Researcher: The target is listed as angiotensin-converting enzyme 2 from Pentapetalae, possibly a single domain: MSDSSSQYIHMVQHLIEECIIFNMSQEECMNALSKHANIQPIITSTVWKELEKENKEFFEAYNKKRV

The starting antibody Fv is: VH: QVQLKESGPGLVAPSQSLSITCTVSGFPVSDYSVNWVRQPPGKGLEWLGMIEANGSTYYNSALKSRLSISKDNSKSQVFLKMNSLHTDDTARYYCARSKLFRITYWGQGTTLTVSS VL: DIQMTQSPASLSASVGETVTITCRASGNINNNLAWYQQKQGKSPQLLVYYTSFLADGVPSRFSGSGSGTQYSLKINSLQPEDFGSYYCQHYDGGSWTFGGGTKLEIK

Modelled complex:
């Protein structure tokens, strides 16, 4: 159970990192993962926020320059 | 303290295989990507591949048929195997931790010489 | 796969000069580019990530810029500790590529 949940979260994190390679916003990523991978937007947003919390400088830079 | 240390055979004959172990401390290999990078004497850096936190592996396409990366989360070790060595594989081999595309911690590297 | 062409391969400069190193990608890399410094006999160190953002502890005399396929690292007012080799690096989801490197030597 915990291994399955951990594997799922790592998969979601990997997919978020793929979205970041394409310069997507959090909202765009939530929509893409919902449409193409059947991931609930709340799960995507939760994992995105945890990534942001652990990597504040990167996300500040990414959000500033991505546009 | 985050540390990575490479350990390998030093000298290997052509056509043999290479095994290098990256032993890490200060972080769990289940949470970070570990990259392998080599540098031939006097030359530039060459990315070999990586293993992600979830165990997914990615390889330099030119070398993919000869490379294998694996890890043991419980031992905090990452392994590089390379088959069918030639003298061109002589290089310093690094393991290096990354997260969100940034490689911020590098081992000191270990030298491999491929010679008869 | 994206190829990175870094230039120049070597460069001689004096302390106090300003230098620029460039990398050209074979296709659009969406600002997914980093710069690394390697001093003689040492492991590489991250300088710049996401085109233009300095890694922790990197002096402000370093700056990165670029977009699309053309990227640059500029070093203002060179210091003795800046001599060494520099590498650009493209990253994406499953393929990471270093440029060929630029060796910066004291004139």
């Amino acid at each position: 159970m915990s291994d399955s949940s951990s594997q799922y979260i790592h998969m979601v994190q990997h997919l978020i990192e793929e979205c970041i390679i394409f310069n997507m916003s959090q909202e765009e990523c939530m929509n893409a993962l919902s449409k193409h991978a059947n991931i609930q937007p709340i799960i995507t947003s939760t994992v995105w926020k945890e990534l942001e919390k652990e990597n504040k400088e990167f996300f500040e830079a990414y959000n500033k320059k991505r546009v | 303290q985050v540390q990575l240390k490479e350990s390998g055979p030093g000298l290997v004959a052509p056509s043999q295989s290479l095994s290098i172990t990256c032993t890490v401390s200060g972080f769990p290999v289940s949470d970070y990507s570990v990259n392998w990078v080599r540098q031939p004497p006097g030359k530039g850096l060459e990315w070999l591949g990586m293993i992600e936190a979830n165990g997914s592996t990615y390889y330099n396409s030119a070398l993919k048929s000869r490379l294998s990366i694996s890890k043991d989360n419980s031992k905090s070790q990452v392994f590089l195997k390379m088959n069918s060595l030639h003298t061109d594989d002589t290089a310093r081999y690094y393991c290096a931790r990354s997260k969100l595309f940034r490689i911020t911690y590098w081992g000191q590297g270990t030298t491999l010489t491929v010679s008869s | 796969d994206i190829q990175m062409t870094q230039s120049p391969a070597s460069l001689s400069a004096s302390v106090g000069e300003t230098v620029t190193i460039t990398c050209r990608a074979s296709g659009n890399i969406n600002n997914n580019l980093a710069w690394y410094q390697q001093k003689q006999g040492k492991s590489p160190q991250l300088l710049v990530y996401y085109t233009s953002f300095l890694a922790d502890g990197v002096p402000s005399r370093f700056s990165g810029s670029g977009s699309g396929t053309q990227y640059s690292l500029k070093i203002n007012s060179l210091q003795p500790e800046d001599f060494g080799s520099y590498y650009c690096q493209h990253y994406d989801g499953g393929s990471w590529t270093f440029g060929g490197g630029t060796k910066l030597e004291i004139k």

Where do they meet?

Modeller: On a largely helical face of the target. Ile20, Ile21, Phe58 and Tyr62 form a hydrophobic patch, flanked by His10, His14, Glu17 and Glu18 along one helix and Lys65 on another. Numbering is sequential along each chain; antibody residues carry VH or VL, and the rest are the target's. All structures and binding outcomes here are predictions, with no measured affinities behind them.

Researcher: The first step changes VH phenylalanine 101 to leucine, VL serine 52 to aspartate and VL phenylalanine 53 to isoleucine. Is that an improvement?

Modeller: Yes, a large predicted one, and this becomes the parent sequence. In CDR-H3, VH Leu101 keeps Ile21 and Phe58 but releases Glu17 and Ile20. In CDR-L2, VL Asp52 forms a salt bridge with Lys65, which serine only grazed, and VL Ile53 shifts from Lys64 and Lys65 toward Glu57 and Phe58. The charge pairing plausibly helps, but no substitution is isolated.

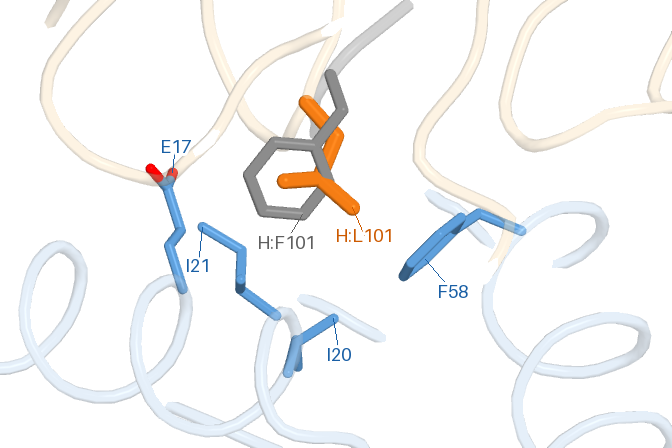
VH phenylalanine 101 to leucine beside Glu17, Ile20, Ile21 and Phe58, with the old side chain gray, the new orange and target residues blue. These views use one predicted model apiece and draw its polar contacts as dashes; only those that persist from model to model count as bonds in the text.

Researcher: Rank VH arginine 102 to aspartate with VL tryptophan 96 to tyrosine against that parent sequence.

Modeller: The variant is predicted to be stronger, and both substitutions carry forward. VH Arg102's hydrogen bond to Asn55 goes, and neither new residue steadily touches the target. Any benefit may be indirect: VH Leu101 now reaches Glu17, and VL Tyr50 gains a backbone hydrogen bond with Lys65.

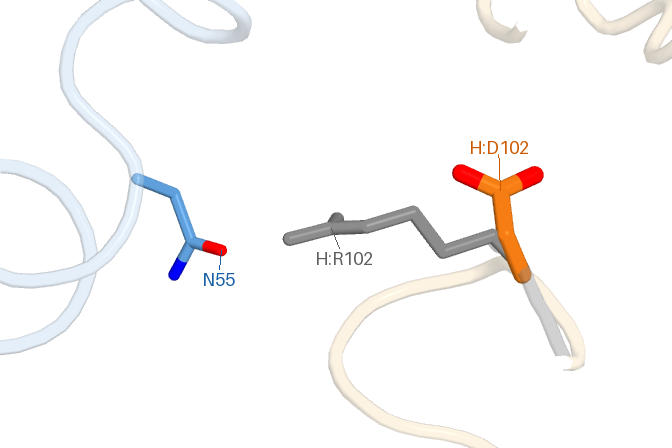
VH arginine 102 to aspartate, with Asn55.

Researcher: Do VH leucine 100 to methionine, VL asparagine 30 to serine and VL glycine 93 to tryptophan make a stronger binder?

Modeller: No, far weaker in the prediction. VH Met100 trades Leu51 for Phe59, and VL Ser30 loses Asn23. VL Trp93 hydrogen-bonds to Glu18 and lies against Phe22, but its bulk may be awkward where glycine left room.

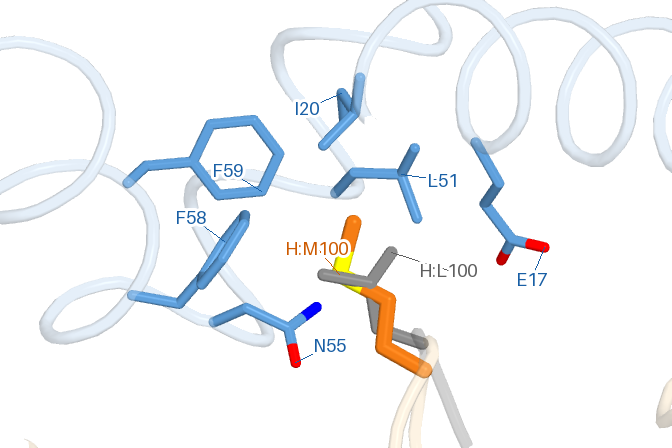
VH leucine 100 to methionine, with Leu51, Asn55, Phe58 and Phe59.

Researcher: Is VH tyrosine 58 to glutamine, with VL tyrosine 49 to valine and VL aspartate 92 to serine, an improvement?

Modeller: No, a large computed setback. Light contacts vanish between VH Tyr58 and His14, and between framework VL Tyr49 and Glu57 and Phe58. VL Ser92 brushes Ile21 as before. VL Tyr50 loses its backbone hydrogen bond, so the rings may support their neighbours.

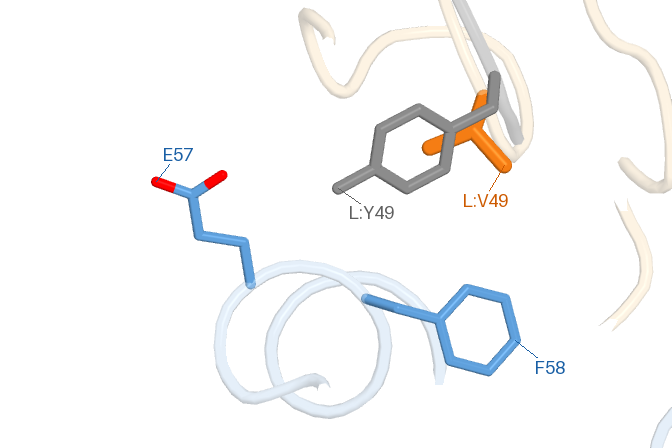
VL tyrosine 49 to valine, with Glu57 and Phe58.

Researcher: How does VH alanine 53 to isoleucine with VL tyrosine 50 to serine rank?

Modeller: The parent sequence is predicted to bind far more strongly. The variant cannot be placed reliably, so its contacts are unknown. VH Ala53 sat against His10, while VL Tyr50 covered Phe58, Ala61, Tyr62 and Lys65, a surface too broad for serine.

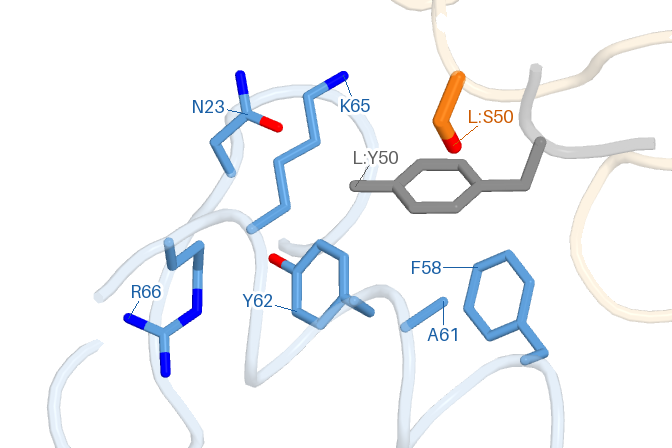
VL tyrosine 50 to serine, with Phe58, Ala61, Tyr62 and Lys65.

Researcher: Is binding stronger with VH alanine 53 to leucine and VL tyrosine 49 to aspartate?

Modeller: No, it is modelled as weaker. In CDR-H2, VH Leu53 extends beyond His10 to Met11 and His14. VL Asp49 loses the tyrosine's contacts with Glu57 and Phe58, and an acid may be unwelcome near that glutamate.

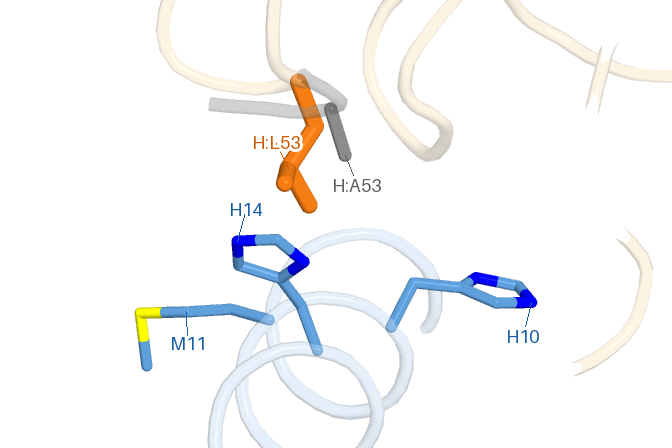
VH alanine 53 to leucine, with His10, Met11 and His14, the old binder laid onto the new pose.

Researcher: Do VH asparagine 54 to serine and VL glycine 94 to asparagine improve things?

Modeller: Yes, the prediction improves, and both join the parent sequence. Neither position had steady contact; now VH Ser54 grazes Qln7 and His10, and VL Asn94 grazes Glu18. Small polar groups may suit this rim, though such faint contacts explain little.

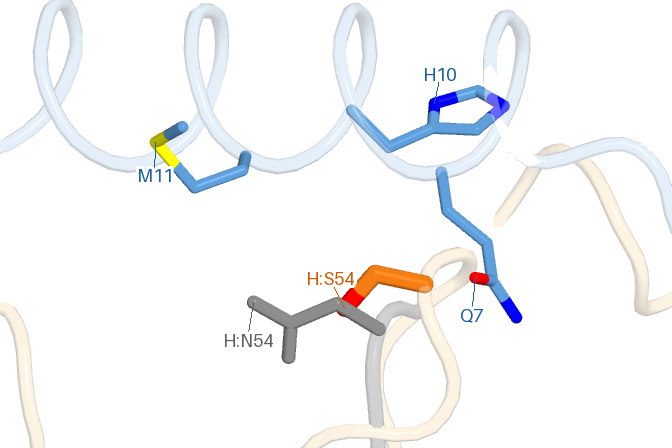
VH asparagine 54 to serine, with Gln7, His10 and Met11.

Researcher: Rank VH serine 30 to valine with VL aspartate 92 to glycine.

Modeller: The parent sequence is expected to bind more strongly. VH Val30 keeps the backbone hydrogen bond with His10, and VL Gly92 still skims Ile21. However, VH Leu100 exchanges Leu51 for Glu17 and VH Leu101 leaves Phe58, suggesting looser hydrophobic packing.

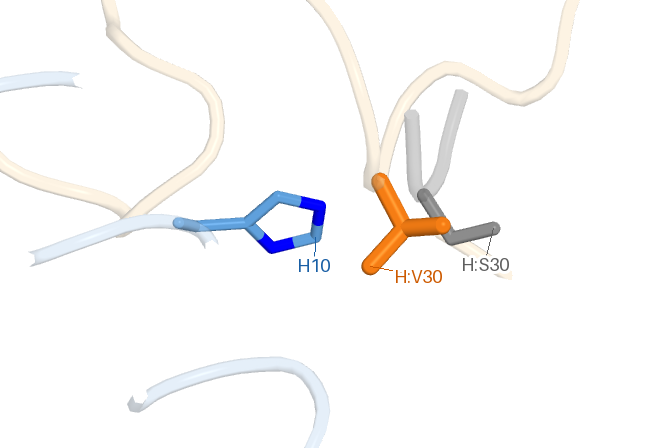
VH serine 30 to valine, with His10.

Researcher: Do VH leucine 101 to asparagine and VL tyrosine 91 to tryptophan strengthen binding?

Modeller: No, predicted binding is much weaker. VH Asn101 retains Ile21 but loses Glu17 and Phe58; a polar amide probably suits this greasy patch poorly. VL Trp91 rests on Ile21 as tyrosine did, while VL Asn30 loses its hydrogen bond to that residue's backbone.

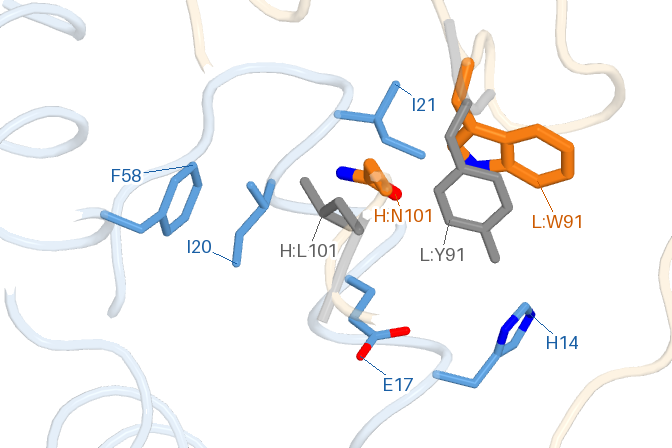
VH leucine 101 to asparagine and VL tyrosine 91 to tryptophan, with Glu17, Ile21 and Phe58.

Researcher: Is VH serine 30 to leucine, with VH leucine 101 to tyrosine and VL asparagine 30 to glutamine, an improvement?

Modeller: No, the computed result is far worse. VH Tyr101 adds Ile20 and a hydrogen bond to Glu17's backbone. But VH Leu30 loses the hydrogen bond with His10, and the longer VL Gln30 loses the one with Ile21. Those losses may outweigh the ring's gains.

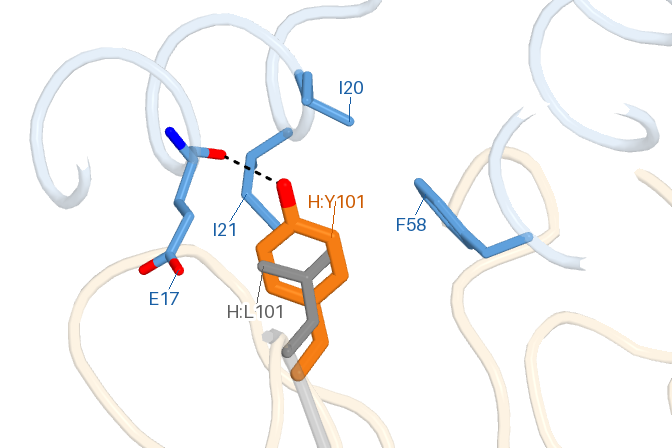
VH leucine 101 to tyrosine, with Glu17, Ile20, Ile21 and Phe58.

Researcher: Where does VH aspartate 31 to serine with VL glycine 93 to phenylalanine rank?

Modeller: Far below the parent sequence in predicted strength. VH Ser31 settles against His10 and VL Phe93 against Phe22, yet VH Ser30 and VH Ala53 lose their hold on His10. As with tryptophan, a ring at this CDR-L3 position may disturb the fit.

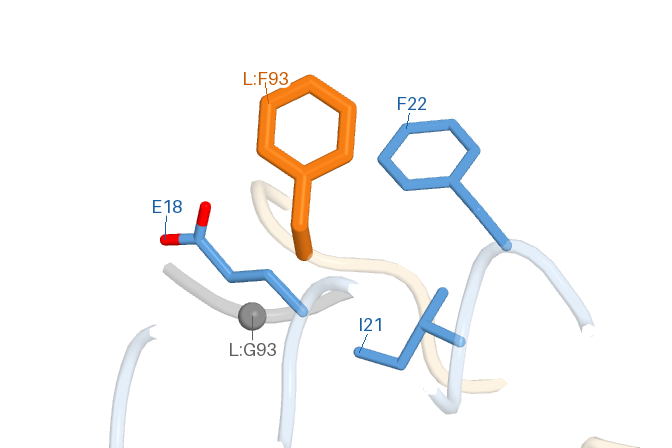
VL glycine 93 to phenylalanine, with Glu18, Ile21 and Phe22.

Researcher: Do VH alanine 53 to leucine, VH tyrosine 58 to tryptophan and VL tyrosine 50 to serine give stronger binding?

Modeller: No, far weaker by prediction, with no dependable pose. In the parent sequence, VH Tyr58 hydrogen-bonds to His14, VH Ala53 meets His10 and VL Tyr50 spans Phe58 to Lys65. Both VL Ser50 variants lack a reliable pose, which implicates that ring, although both also enlarge VH Ala53.

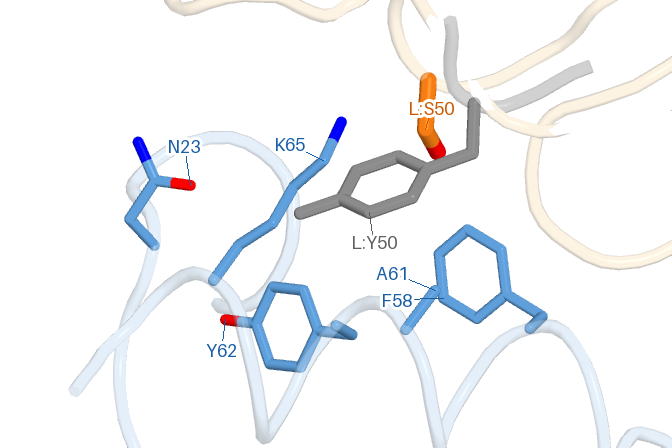
VL tyrosine 50 to serine, with Phe58, Ala61, Tyr62 and Lys65.

Researcher: Is VL asparagine 32 to alanine, with VL aspartate 52 to serine and VL tyrosine 91 to lysine, an improvement?

Modeller: No, a predicted decline. VL Ala32 loses light contact with Ile20 and Ile21, and VL Ser52 reduces the Lys65 salt bridge to a hydrogen bond. VL Lys91 pairs with Glu17 but abandons Ile21, apparently too little compensation.

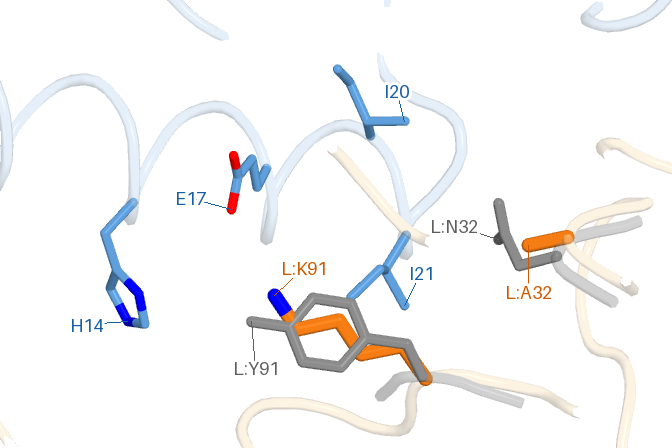
VL tyrosine 91 to lysine and VL asparagine 32 to alanine, with Glu17, Ile20 and Ile21.

Researcher: Rank VH aspartate 31 to isoleucine with VH leucine 101 to isoleucine.

Modeller: The parent sequence is modelled as stronger. VH Ile101 gains Ile20 but loses Glu17 and Phe58, so side-chain shape may matter alongside hydrophobicity. VH Ile31 presses on Gln7 and His10, while VH Ser30 and VH Ala53 lose their His10 contacts.

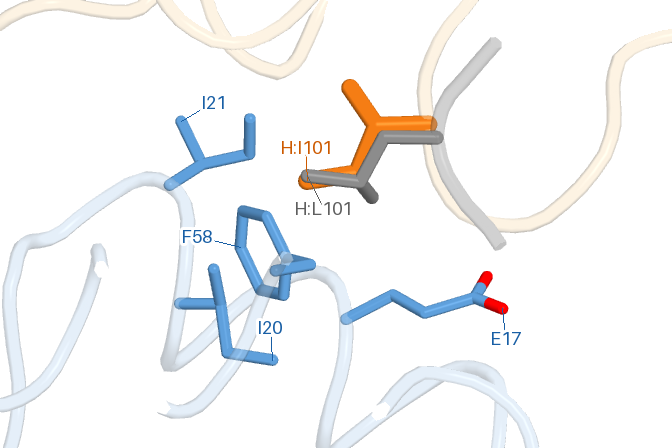
VH leucine 101 to isoleucine, with Glu17, Ile20, Ile21 and Phe58.

Researcher: Is the variant with VL asparagine 32 to leucine, VL tyrosine 49 to asparagine and VL aspartate 52 to glutamine stronger?

Modeller: No, it is predicted to be far weaker, and its placement is uncertain. The original residues brushed Ile20 and Ile21, skimmed Glu57 and Phe58, and paired with Lys65, respectively. Neutral glutamine cannot supply that salt bridge.

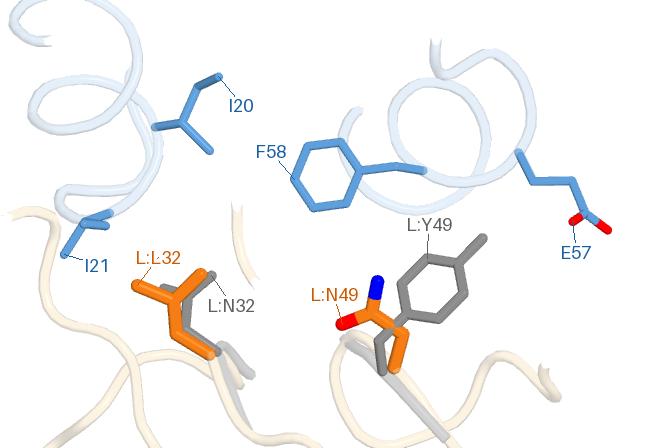
VL asparagine 32 to leucine and VL tyrosine 49 to asparagine, with Ile20, Ile21, Glu57 and Phe58, the variant laid onto the earlier pose.

Researcher: Do VL asparagine 30 to aspartate, VL isoleucine 53 to threonine and VL asparagine 94 to glycine improve it?

Modeller: No, the prediction worsens. VL Asp30 loses the bond to Ile21's backbone, perhaps because it lacks asparagine's hydrogen-bond donor. The smaller VL Thr53 only grazes Glu57 and Ala61, where isoleucine sat firmly. VL Gly94 still skims Glu18.

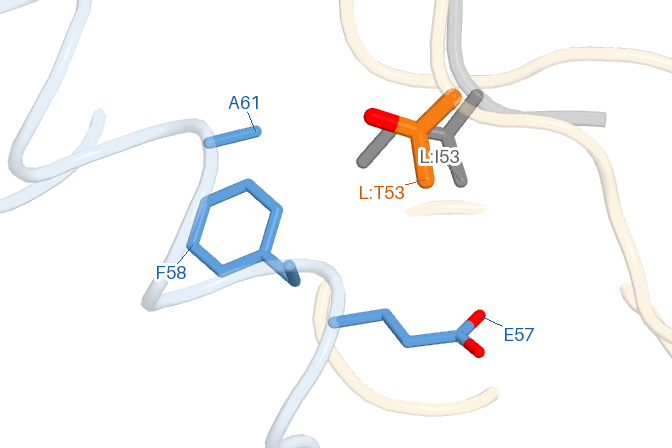
VL isoleucine 53 to threonine, with Glu57, Phe58 and Ala61.

Researcher: How does VL tyrosine 49 to histidine with VL asparagine 94 to tyrosine rank?

Modeller: The parent sequence is computed to bind much more strongly. VL Tyr94 turns a faint touch on Glu18 into packing and a hydrogen bond, but VL His49 loses Glu57 and Phe58, and VH Leu100 leaves Leu51. These shifts hardly explain so large a drop.

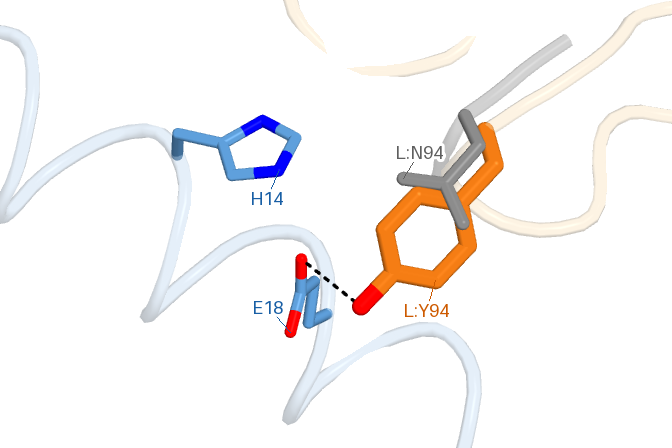
VL asparagine 94 to tyrosine, with His14 and Glu18.

Researcher: Do VH serine 54 to glycine, VH lysine 99 to leucine and VL asparagine 30 to tyrosine make a stronger binder?

Modeller: No, it is expected to be weaker. VH Gly54 still grazes Gln7 and His10. VH Leu99 cannot make lysine's hydrogen bond to Glu54's backbone, and VL Tyr30 keeps Asn23 but loses the bond to Ile21. Both polar anchors may matter.

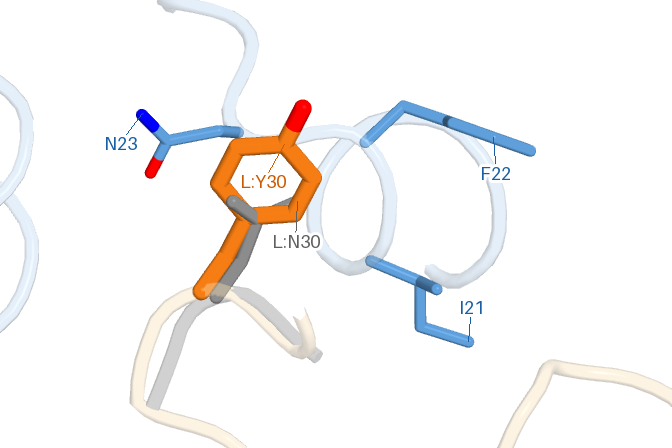
VL asparagine 30 to tyrosine, with Ile21, Phe22 and Asn23.

Researcher: Which design is best overall?

Modeller: The one from the seventh step, predicted to bind far better than the start through a confidently modelled interface. It carries VH Ser54, Leu101 and Asp102, and VL Asp52, Ile53, Tyr96 and Asn94: VH: QVQLKESGPGLVAPSQSLSITCTVSGFPVSDYSVNWVRQPPGKGLEWLGMIEASGSTYYNSALKSRLSISKDNSKSQVFLKMNSLHTDDTARYYCARSKLLDITYWGQGTTLTVSS VL: DIQMTQSPASLSASVGETVTITCRASGNINNNLAWYQQKQGKSPQLLVYYTDILADGVPSRFSGSGSGTQYSLKINSLQPEDFGSYYCQHYDGNSYTFGGGTKLEIK

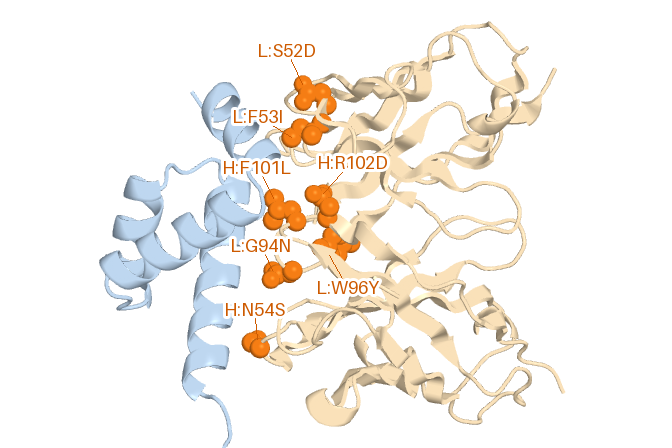
The final complex, target pale blue and binder pale orange, with side chains that differ from the start as orange spheres.

Researcher: What does this target want from a binder?

Modeller: The predictions favor hydrophobic cover at the centre: leucines at VH 100 and 101 over Leu51, Phe58 and Ile21, tyrosine at VL 91 on Ile21, tyrosine at VL 50 across Phe58 to Lys65, and isoleucine at VL 53 on Ala61. Around it they favor polar partners: VL Asp52 for Lys65, VL Asn30 and VH Lys99 for the target's backbone, and VH Glu52 and VH Tyr58 for His14, with small VH Ser30 and VH Ala53 beside His10.

Since substitutions come in groups, individual preferences remain inferences. The predictions argue against replacing VL Tyr49, VL Tyr50 or VL Asn30, putting rings at VL 93 or 94, and giving up central packing for extra contacts at the rim.